# Designing a minibinder against UPF0102 protein EIZ39_02500

The target is the UPF0102 protein EIZ39_02500 from Bacillota, possibly just one domain of it. The site combines one face of a helix with nearby strands, loops and the C-terminus.

Target: MSSVQRGRYGEDTAVRFLQDRDYLILDRNVRLLRYEVDVVAQKDNTIIFIEIKARTNEGFGKGVEYVTVAKQKKLIRTACLYLKQHSLEHYLIRFDVISITLDSTNGTAKKIEHYINAFEVG

Starting binder, 67 residues: MISKAFLLFKLAAGIDEEEFKEILEFFKKNGIFTKEEIEYVLLIALEGVSNKEESEELKKAYEKAIQ

Predicted complex (target, then binder):
Amino acid sequence: MSSVQRGRYGEDTAVRFLQDRDYLILDRNVRLLRYEVDVVAQKDNTIIFIEIKARTNEGFGKGVEYVTVAKQKKLIRTACLYLKQHSLEHYLIRFDVISITLDSTNGTAKKIEHYINAFEVG
Amino acid sequence: MISKAFLLFKLAAGIDEEEFKEILEFFKKNGIFTKEEIEYVLLIALEGVSNKEESEELKKAYEKAIQ
């Protein structure tokens, strides 16, 4: 499975995982200026900005939920622009990471980890 | 809960000149930010610079954006 195919499969897997858990998917592959986010979802009164990490190696999953300070700033700026563009400023916000471990032999999802509130704005 | 002012602060805090210009272009293109919001973003961006030349460039970009 190519890196492009792995990325697409990981995103689709994450979206199905979220939909099965009553998340409403608002957007995918959002690009605003130099900022981007993989998935924007809503659950109840919260808008969730989600990064998806797909990989084939379980042994390197530790620390995967960590988002660098630089990446956090970019995601927060993405959220600010998105919320304003869509008039969603009155909702709560949350930043999540979904890590997907793929089976290297058949390319299917072996493990899905949802890190809720991977970091906080303030 | 994140207030509107806090979001604008996080948008502008620590922003460099080129990124600031891009954000102003986004404001102008989309027409969804008030002049007061754009001014608030400028004021926050100015707090992040100590160089007079950079301050003047940010102010010039702001002036062009609100025309």
């Amino acid at each position: 499975m190519s890196s492009v195919q792995r990325g697409r499969y990981g995103e689709d897997t994450a979206v199905r995982f979220l939909q099965d858990r009553d998340y409403l998917i608002l957007d995918r592959n959002v690009r605003l200026l130099r900022y981007e986010v993989d998935v924007v979802a809503q659950k109840d009164n919260t808008i969730i900005f989600i990064e998806i990490k797909a990989r084939t190696n379980e042994g390197f999953g530790k620390g995967v939920e960590y988002v660098t300070v630089a990446k956090q700033k970019k995601l927060i700026r993405t959220a600010c622009l998105y919320l304003k563009q869509h008039s969603l400023e009155h909702y709560l916000i949350r930043f999540d990471v979904i890590s997907i471990t793929l089976d290297s032999t058949n390319g299917t999802a072996k493990k899905i980890e949802h890190y809720i509130n991977a970091f906080e704005v303030g | 809960m994140i207030s509107k002012a806090f979001l604008l602060f996080k948008l502008a805090a620590g922003i460099d000149e080129e990124e600031f210009k891009e954000i102003l272009e986004f404001f102008k293109k989309n027409g969804i930010f008030t002049k007061e919001e754009i001014e608030y973003v400028l004021l926050i961006a100015l707090e992040g610079v100590s160089n007079k030349e950079e301050s003047e460039e940010l102010k010039k970009a702001y002036e062009k954006a609100i025309q």

All structures and binding outcomes here come from computation, not experiment. Each step mutates the template, meaning the best design so far.

## Along the target helix

Step 1 is E19F. The binder's Glu19, in helix 2, forms a salt bridge with target Arg77, touches Arg34 and hydrogen-bonds to Tyr35. Computed binding goes down sharply, and no reliable pose emerges. A phenyl ring can make neither polar bond, which probably explains the loss.

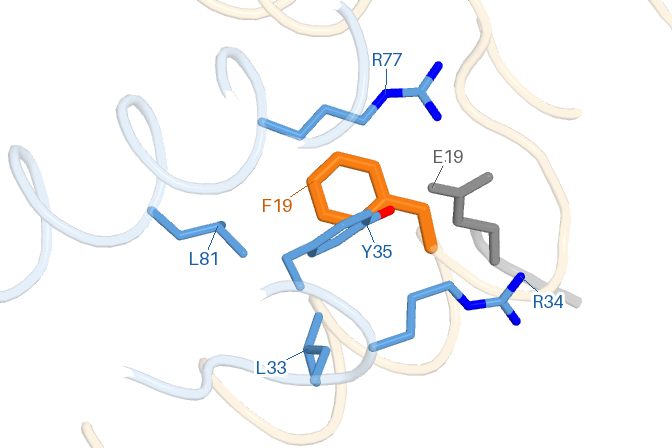
E19F overlaid on the earlier pose near target Arg34, Tyr35 and Arg77, with the old side chain gray, the new one orange and target residues blue. The close-ups each come from a single predicted structure, whose polar contacts are dashed; a bond that most other predictions lack is treated as absent in the text.

Step 2 is K4F+I15L. The binder's Lys4, in helix 1, sits near the like charge of target Lys84, while loop residue Ile15 grazes Arg77. Predicted affinity is higher, and the pair enters the template. Phe4 lies against target Cys80, Leu83, Lys84 and Glu89, while Leu15 still only grazes Arg77. The binder shifts, losing two hydrogen bonds to Arg77 but pairing its Ile2 backbone with target Ile93. Trading repulsion for packing is the likely benefit, though neither mutation is tested alone.

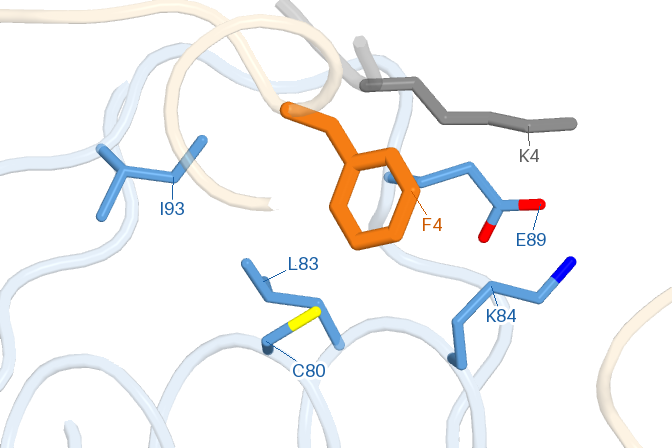
K4F near target Cys80, Leu83, Lys84 and Glu89, with the old binder overlaid on the new pose.

Step 3 tries G14M+F33H. Gly14 of binder helix 1 brushes target Lys73 and Arg77, and loop residue Phe33 rests on Leu81 and Lys84. The variant scores far below the template and has no dependable pose. Methionine may crowd the target helix, or histidine may be too polar for Leu81.

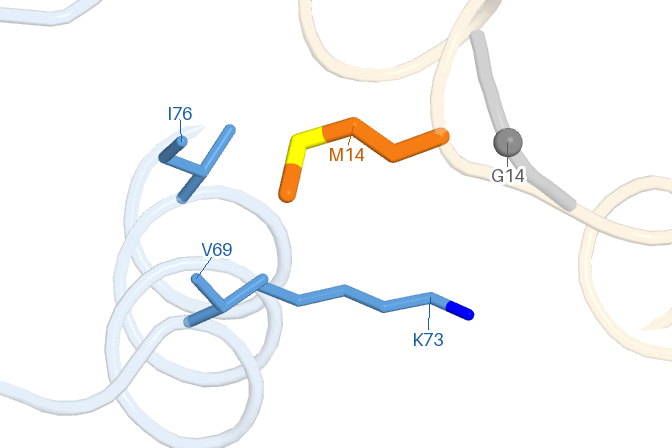
G14M beside target Val69, Lys73 and Ile76.

Step 4, K10A+L11Y, alters binder helix 1, where Lys10 contacts target Ile76 and Val121, and Leu11 contacts Arg77 and Cys80. This is predicted to diminish binding greatly. Ala10 hardly reaches its partners, while Tyr11 keeps leucine's. Lost packing or an awkwardly large ring could be responsible.

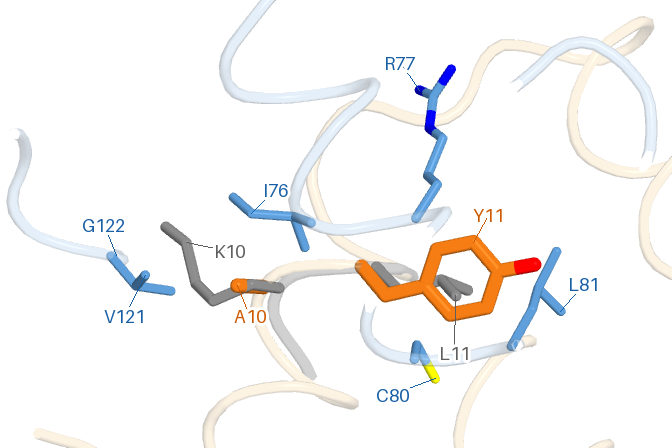
K10A+L11Y among target Ile76, Arg77, Cys80 and Val121.

Step 5 is I32W. The binder's loop residue Ile32 leans on target Lys84 and Gln85, and its backbone hydrogen-bonds to Lys84. The mutation is predicted to boost binding and is kept. Trp32 has the same partners, and binder Gly14 gains a backbone hydrogen bond to Arg77. The broad indole plausibly covers the long lysine and glutamine side chains better.

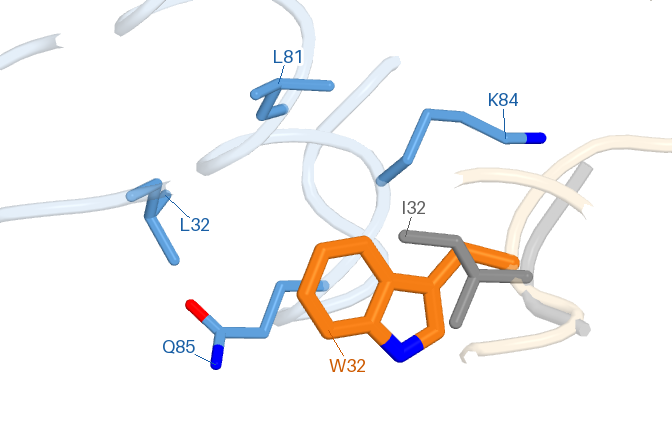
I32W beside target Leu81, Lys84 and Gln85.

## The strand edge and the charged contacts

Step 6 is I2Y+F33Y. The binder's Ile2 pairs with the backbone of target Ile93 and touches Ile93 and Val121, while Phe33 sits on Leu81 and Lys84. The result is expected to be a much weaker binder. Tyr2 keeps the pairing and hydrogen-bonds to the Val121 backbone, but packs against Phe95 instead of Ile93. Tyr33 loses Leu81, and binder Met1, Phe6 and Leu7 each lose a contact. Disturbed packing seems to outweigh the added hydrogen bonding.

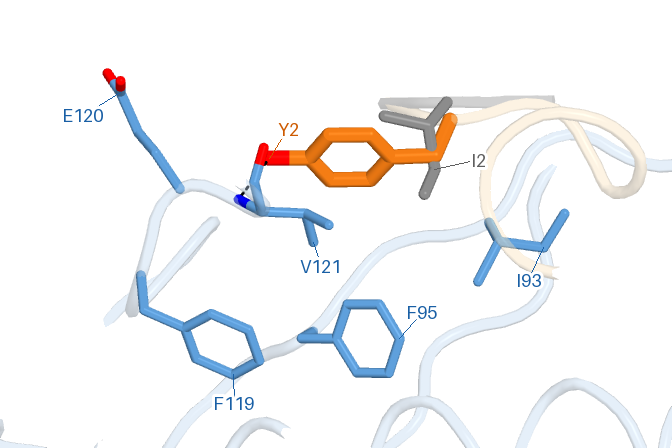
I2Y near target Ile93, Phe95 and Val121.

Step 7, E37D, shortens the acid in binder helix 3 that forms a salt bridge with target Lys84. Predicted affinity is far lower, with no trustworthy pose. Since the charge is unchanged, reach probably matters.

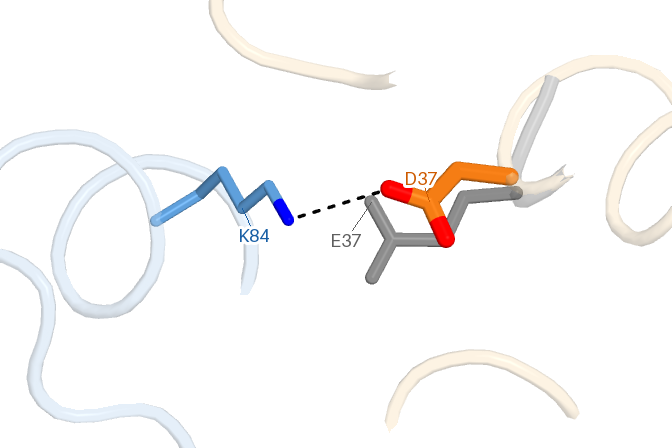
E37D next to target Lys84.

Step 8 combines E19P+E37A, replacing the binder glutamates that pair with target Arg77 and Lys84. Computed binding goes down steeply, and the pose is uncertain. Neither replacement can form a salt bridge, and proline may also distort helix 2.

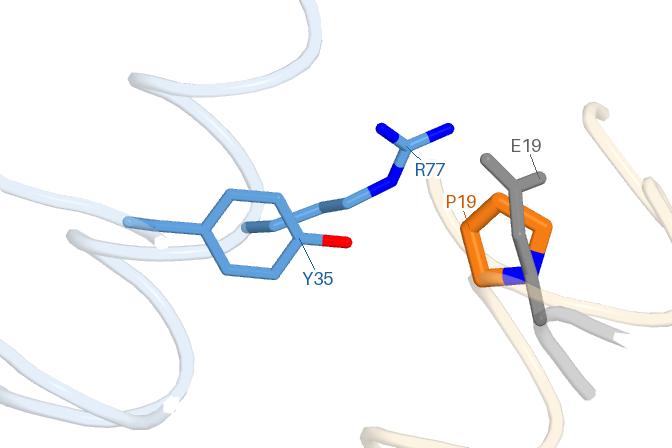
E19P near target Tyr35 and Arg77.

Step 9 is E22D. In binder helix 2, Glu22 touches target Leu33 and forms a salt bridge with Arg34. The variant scores below the template. Asp22 keeps the bridge but loses Leu33, and binder Ile23 leaves Tyr35, suggesting that glutamate's extra methylene provides useful packing.

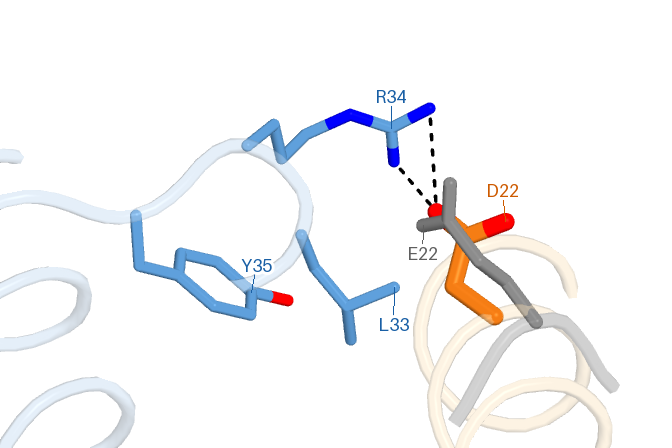
E22D beside target Leu33, Arg34 and Tyr35.

Step 10 makes E19P alone, at the binder's salt bridge to target Arg77. It is predicted to diminish binding severely, leaving no credible pose. This mutation could therefore account for step 8 by itself. Phenylalanine and proline both remove the negative charge, which points to the acid as the important feature.

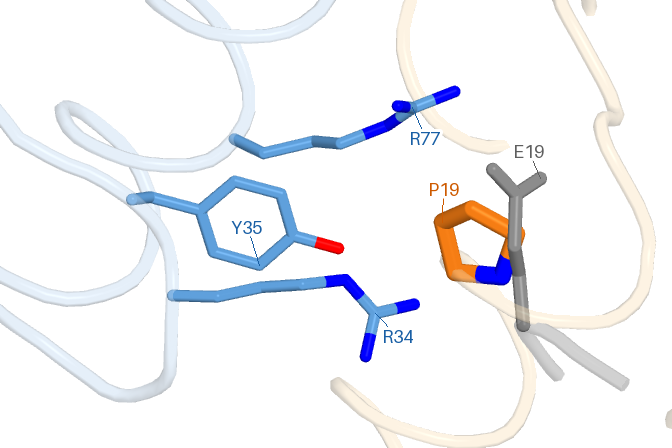
E19P near target Arg34, Tyr35 and Arg77.

Step 11 is I2V+K10N. The binder's Ile2 lies along target Ile93 and touches Val121, and Lys10 contacts Ile76 and Val121. Computed binding goes up, so both mutations join the template. Val2 and Asn10 preserve those contacts, Asn10 adds a hydrogen bond to the backbone of target Gly122, and binder Leu7 now reaches Val121. Valine suits strand-like pairing and asparagine offers a compact polar group, so either could be helping.

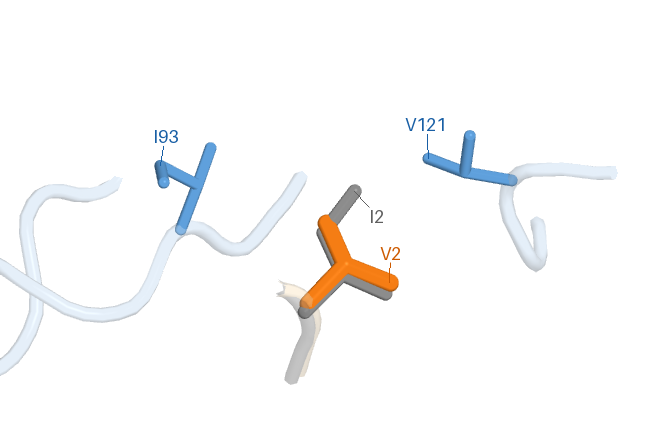
I2V against target Ile93 and Val121.

## The binder's outer positions and the rim of the site

Step 12, V49A, trims a binder loop residue with no lasting target contact. Predicted affinity is lower. Ala49 also stays off the target, while binder Asn10 loses Ile76 and Ile23 regains Tyr35. The contacts offer no clear explanation.

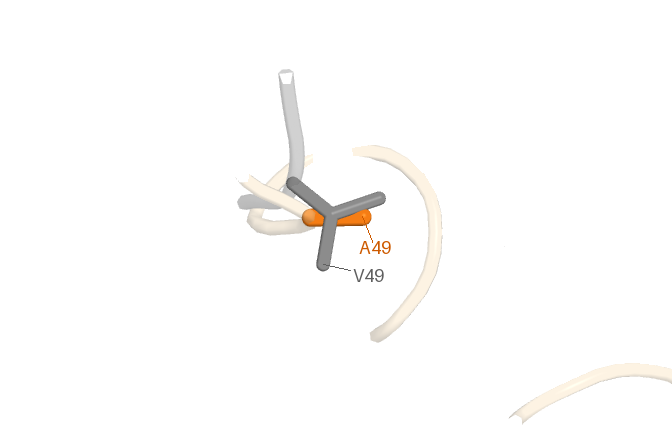
V49A, with no target residue close enough to draw.

Step 13 is K52E+K64E, reversing two charges in binder helix 4, neither in steady contact with the target. This design scores far below the template. The glutamates make no steady contact either, so the interface does not explain it. Altered charge balance within the binder is one possibility.

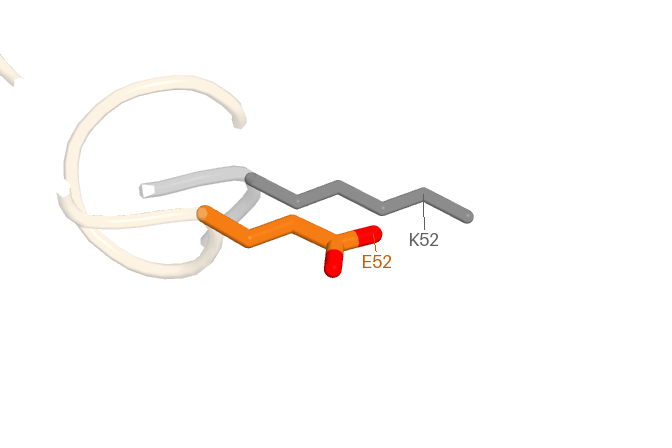
K52E, with no target residue close enough to draw.

Step 14 tries E22D+L58S. The binder's Glu22 engages target Leu33 and Arg34, whereas Leu58 in helix 4 has no regular partner on the target. A much weaker binder is expected. Asp22 again keeps only the salt bridge, and Ser58 stays off the interface. The drop exceeds that of E22D on an earlier template, hinting that serine undermines the binder's own fold.

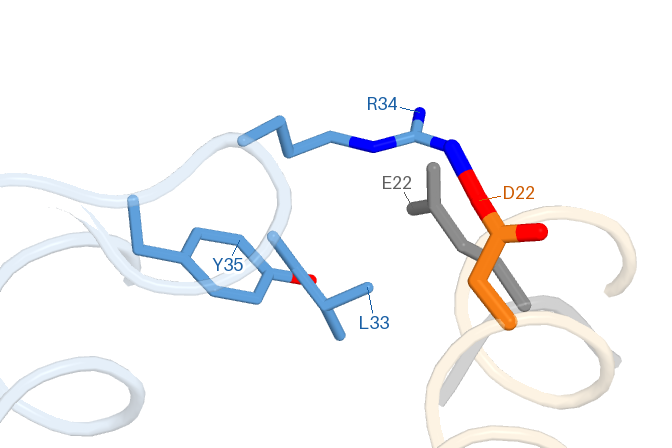
E22D near target Leu33, Arg34 and Tyr35.

## Around Lys84 and Arg77

Step 15 is F4N+E37Q. The binder's Phe4 covers target Cys80, Leu83, Lys84 and Glu89, and Glu37 pairs with Lys84. Computed binding goes down a long way. Asn4 merely skims Lys84, Gln37 loses contact, and the binder slides so that Val2 pairs with target Glu89 instead of Ile93. Losing the ring and the charge together probably loosens the hold around Lys84.

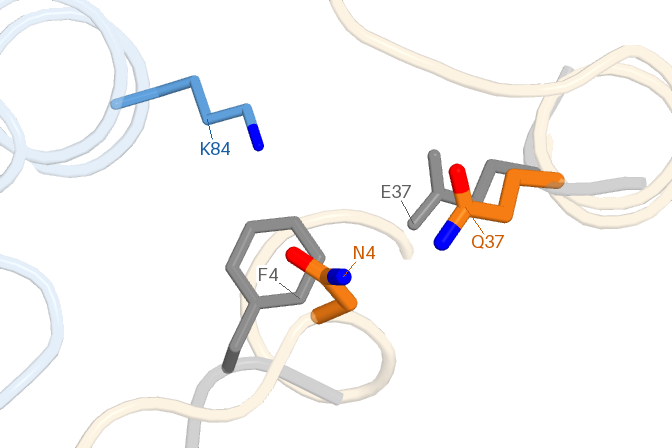
F4N+E37Q near target Lys84, with the old binder overlaid on the new pose.

Step 16, E18D, shortens a residue in binder helix 2 that has no consistent target contact. Predicted affinity is essentially unchanged, and the template stays. Asp18 makes no contact either, so side-chain length seems to matter little here.

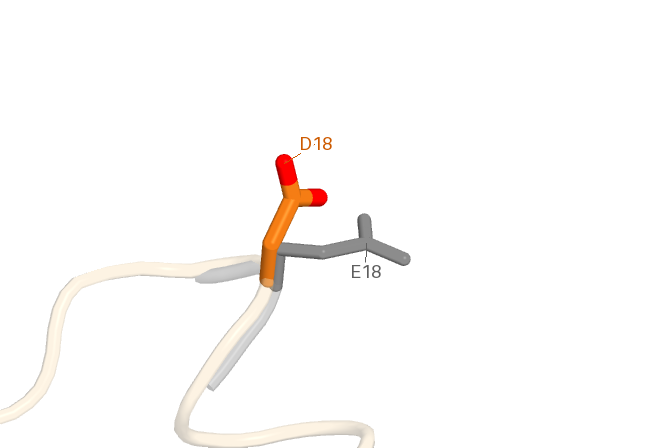
E18D, with no target residue close enough to draw.

Step 17 is L11A+A13V, in binder helix 1. Leu11 rests on target Arg77 and Cys80, while Ala13 has no steady partner. The pair is predicted to diminish binding. Ala11 hydrogen-bonds to Arg77 through its backbone, as Val13 does to Lys73 and Arg77. However, Ala11 loses Cys80, Asn10 loses Ile76, and Gly14 loses its bond to Arg77. The new bonds apparently do not make up for these losses.

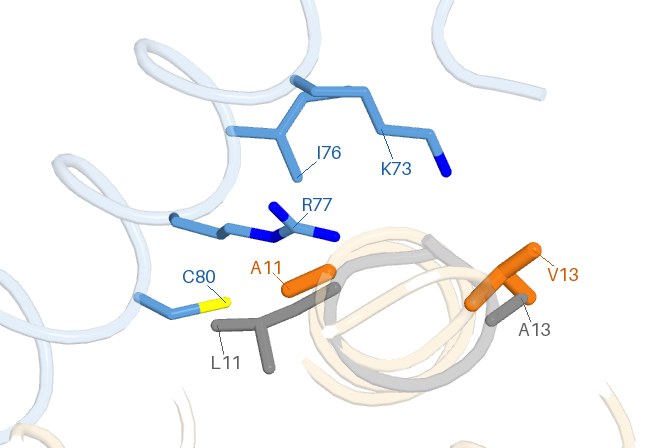
L11A+A13V along target Lys73, Ile76, Arg77 and Cys80.

## What this target wants

The best design is the template from step 11, carrying I2V+K4F+K10N+I15L+I32W. It scores far above the starting binder, and its modelled interface is confident.

Best design: MVSFAFLLFNLAAGLDEEEFKEILEFFKKNGWFTKEEIEYVLLIALEGVSNKEESEELKKAYEKAIQ

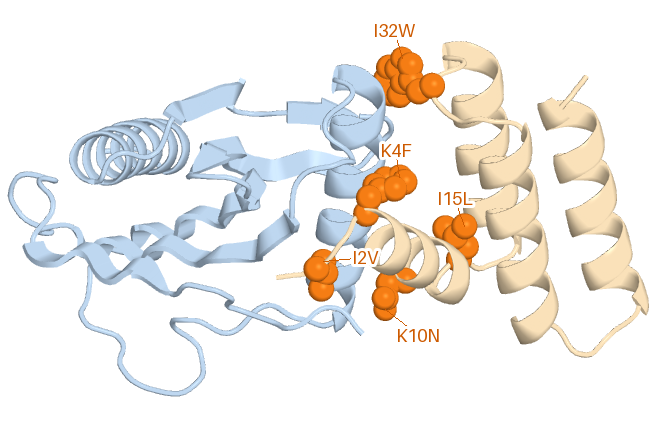
The whole final complex, with the target pale blue, the binder pale orange and side chains that differ from the start as orange spheres.

The predictions favor a nonpolar center. Binder Phe4, Leu7 and Leu11 surround target Cys80, and Phe26, Phe27 and Phe33 cover Leu81, although Leu7, Phe26 and Phe27 were never varied. A large aromatic at binder position 32 suits target Lys84 and Gln85. At the strand edge, a compact branched residue at position 2 pairs with target Ile93, and Asn10 reaches the target's C-terminus.

Around that center, the predictions favor glutamates: binder Glu19 for target Arg77 and Arg34, Glu22 for Arg34, and Glu37 for Lys84. They argue against removing the charge at 19 or 37, or shortening 22 or 37 to aspartate.

Combined mutations also suggest avoiding lysine or asparagine at binder position 4, tyrosine at 2, 11 or 33, histidine at 33, alanine at 10 or 11, and bulk at 14, though none was isolated. Positions off the interface need care too, since changes at 49 and in helix 4 came with lower predicted affinity.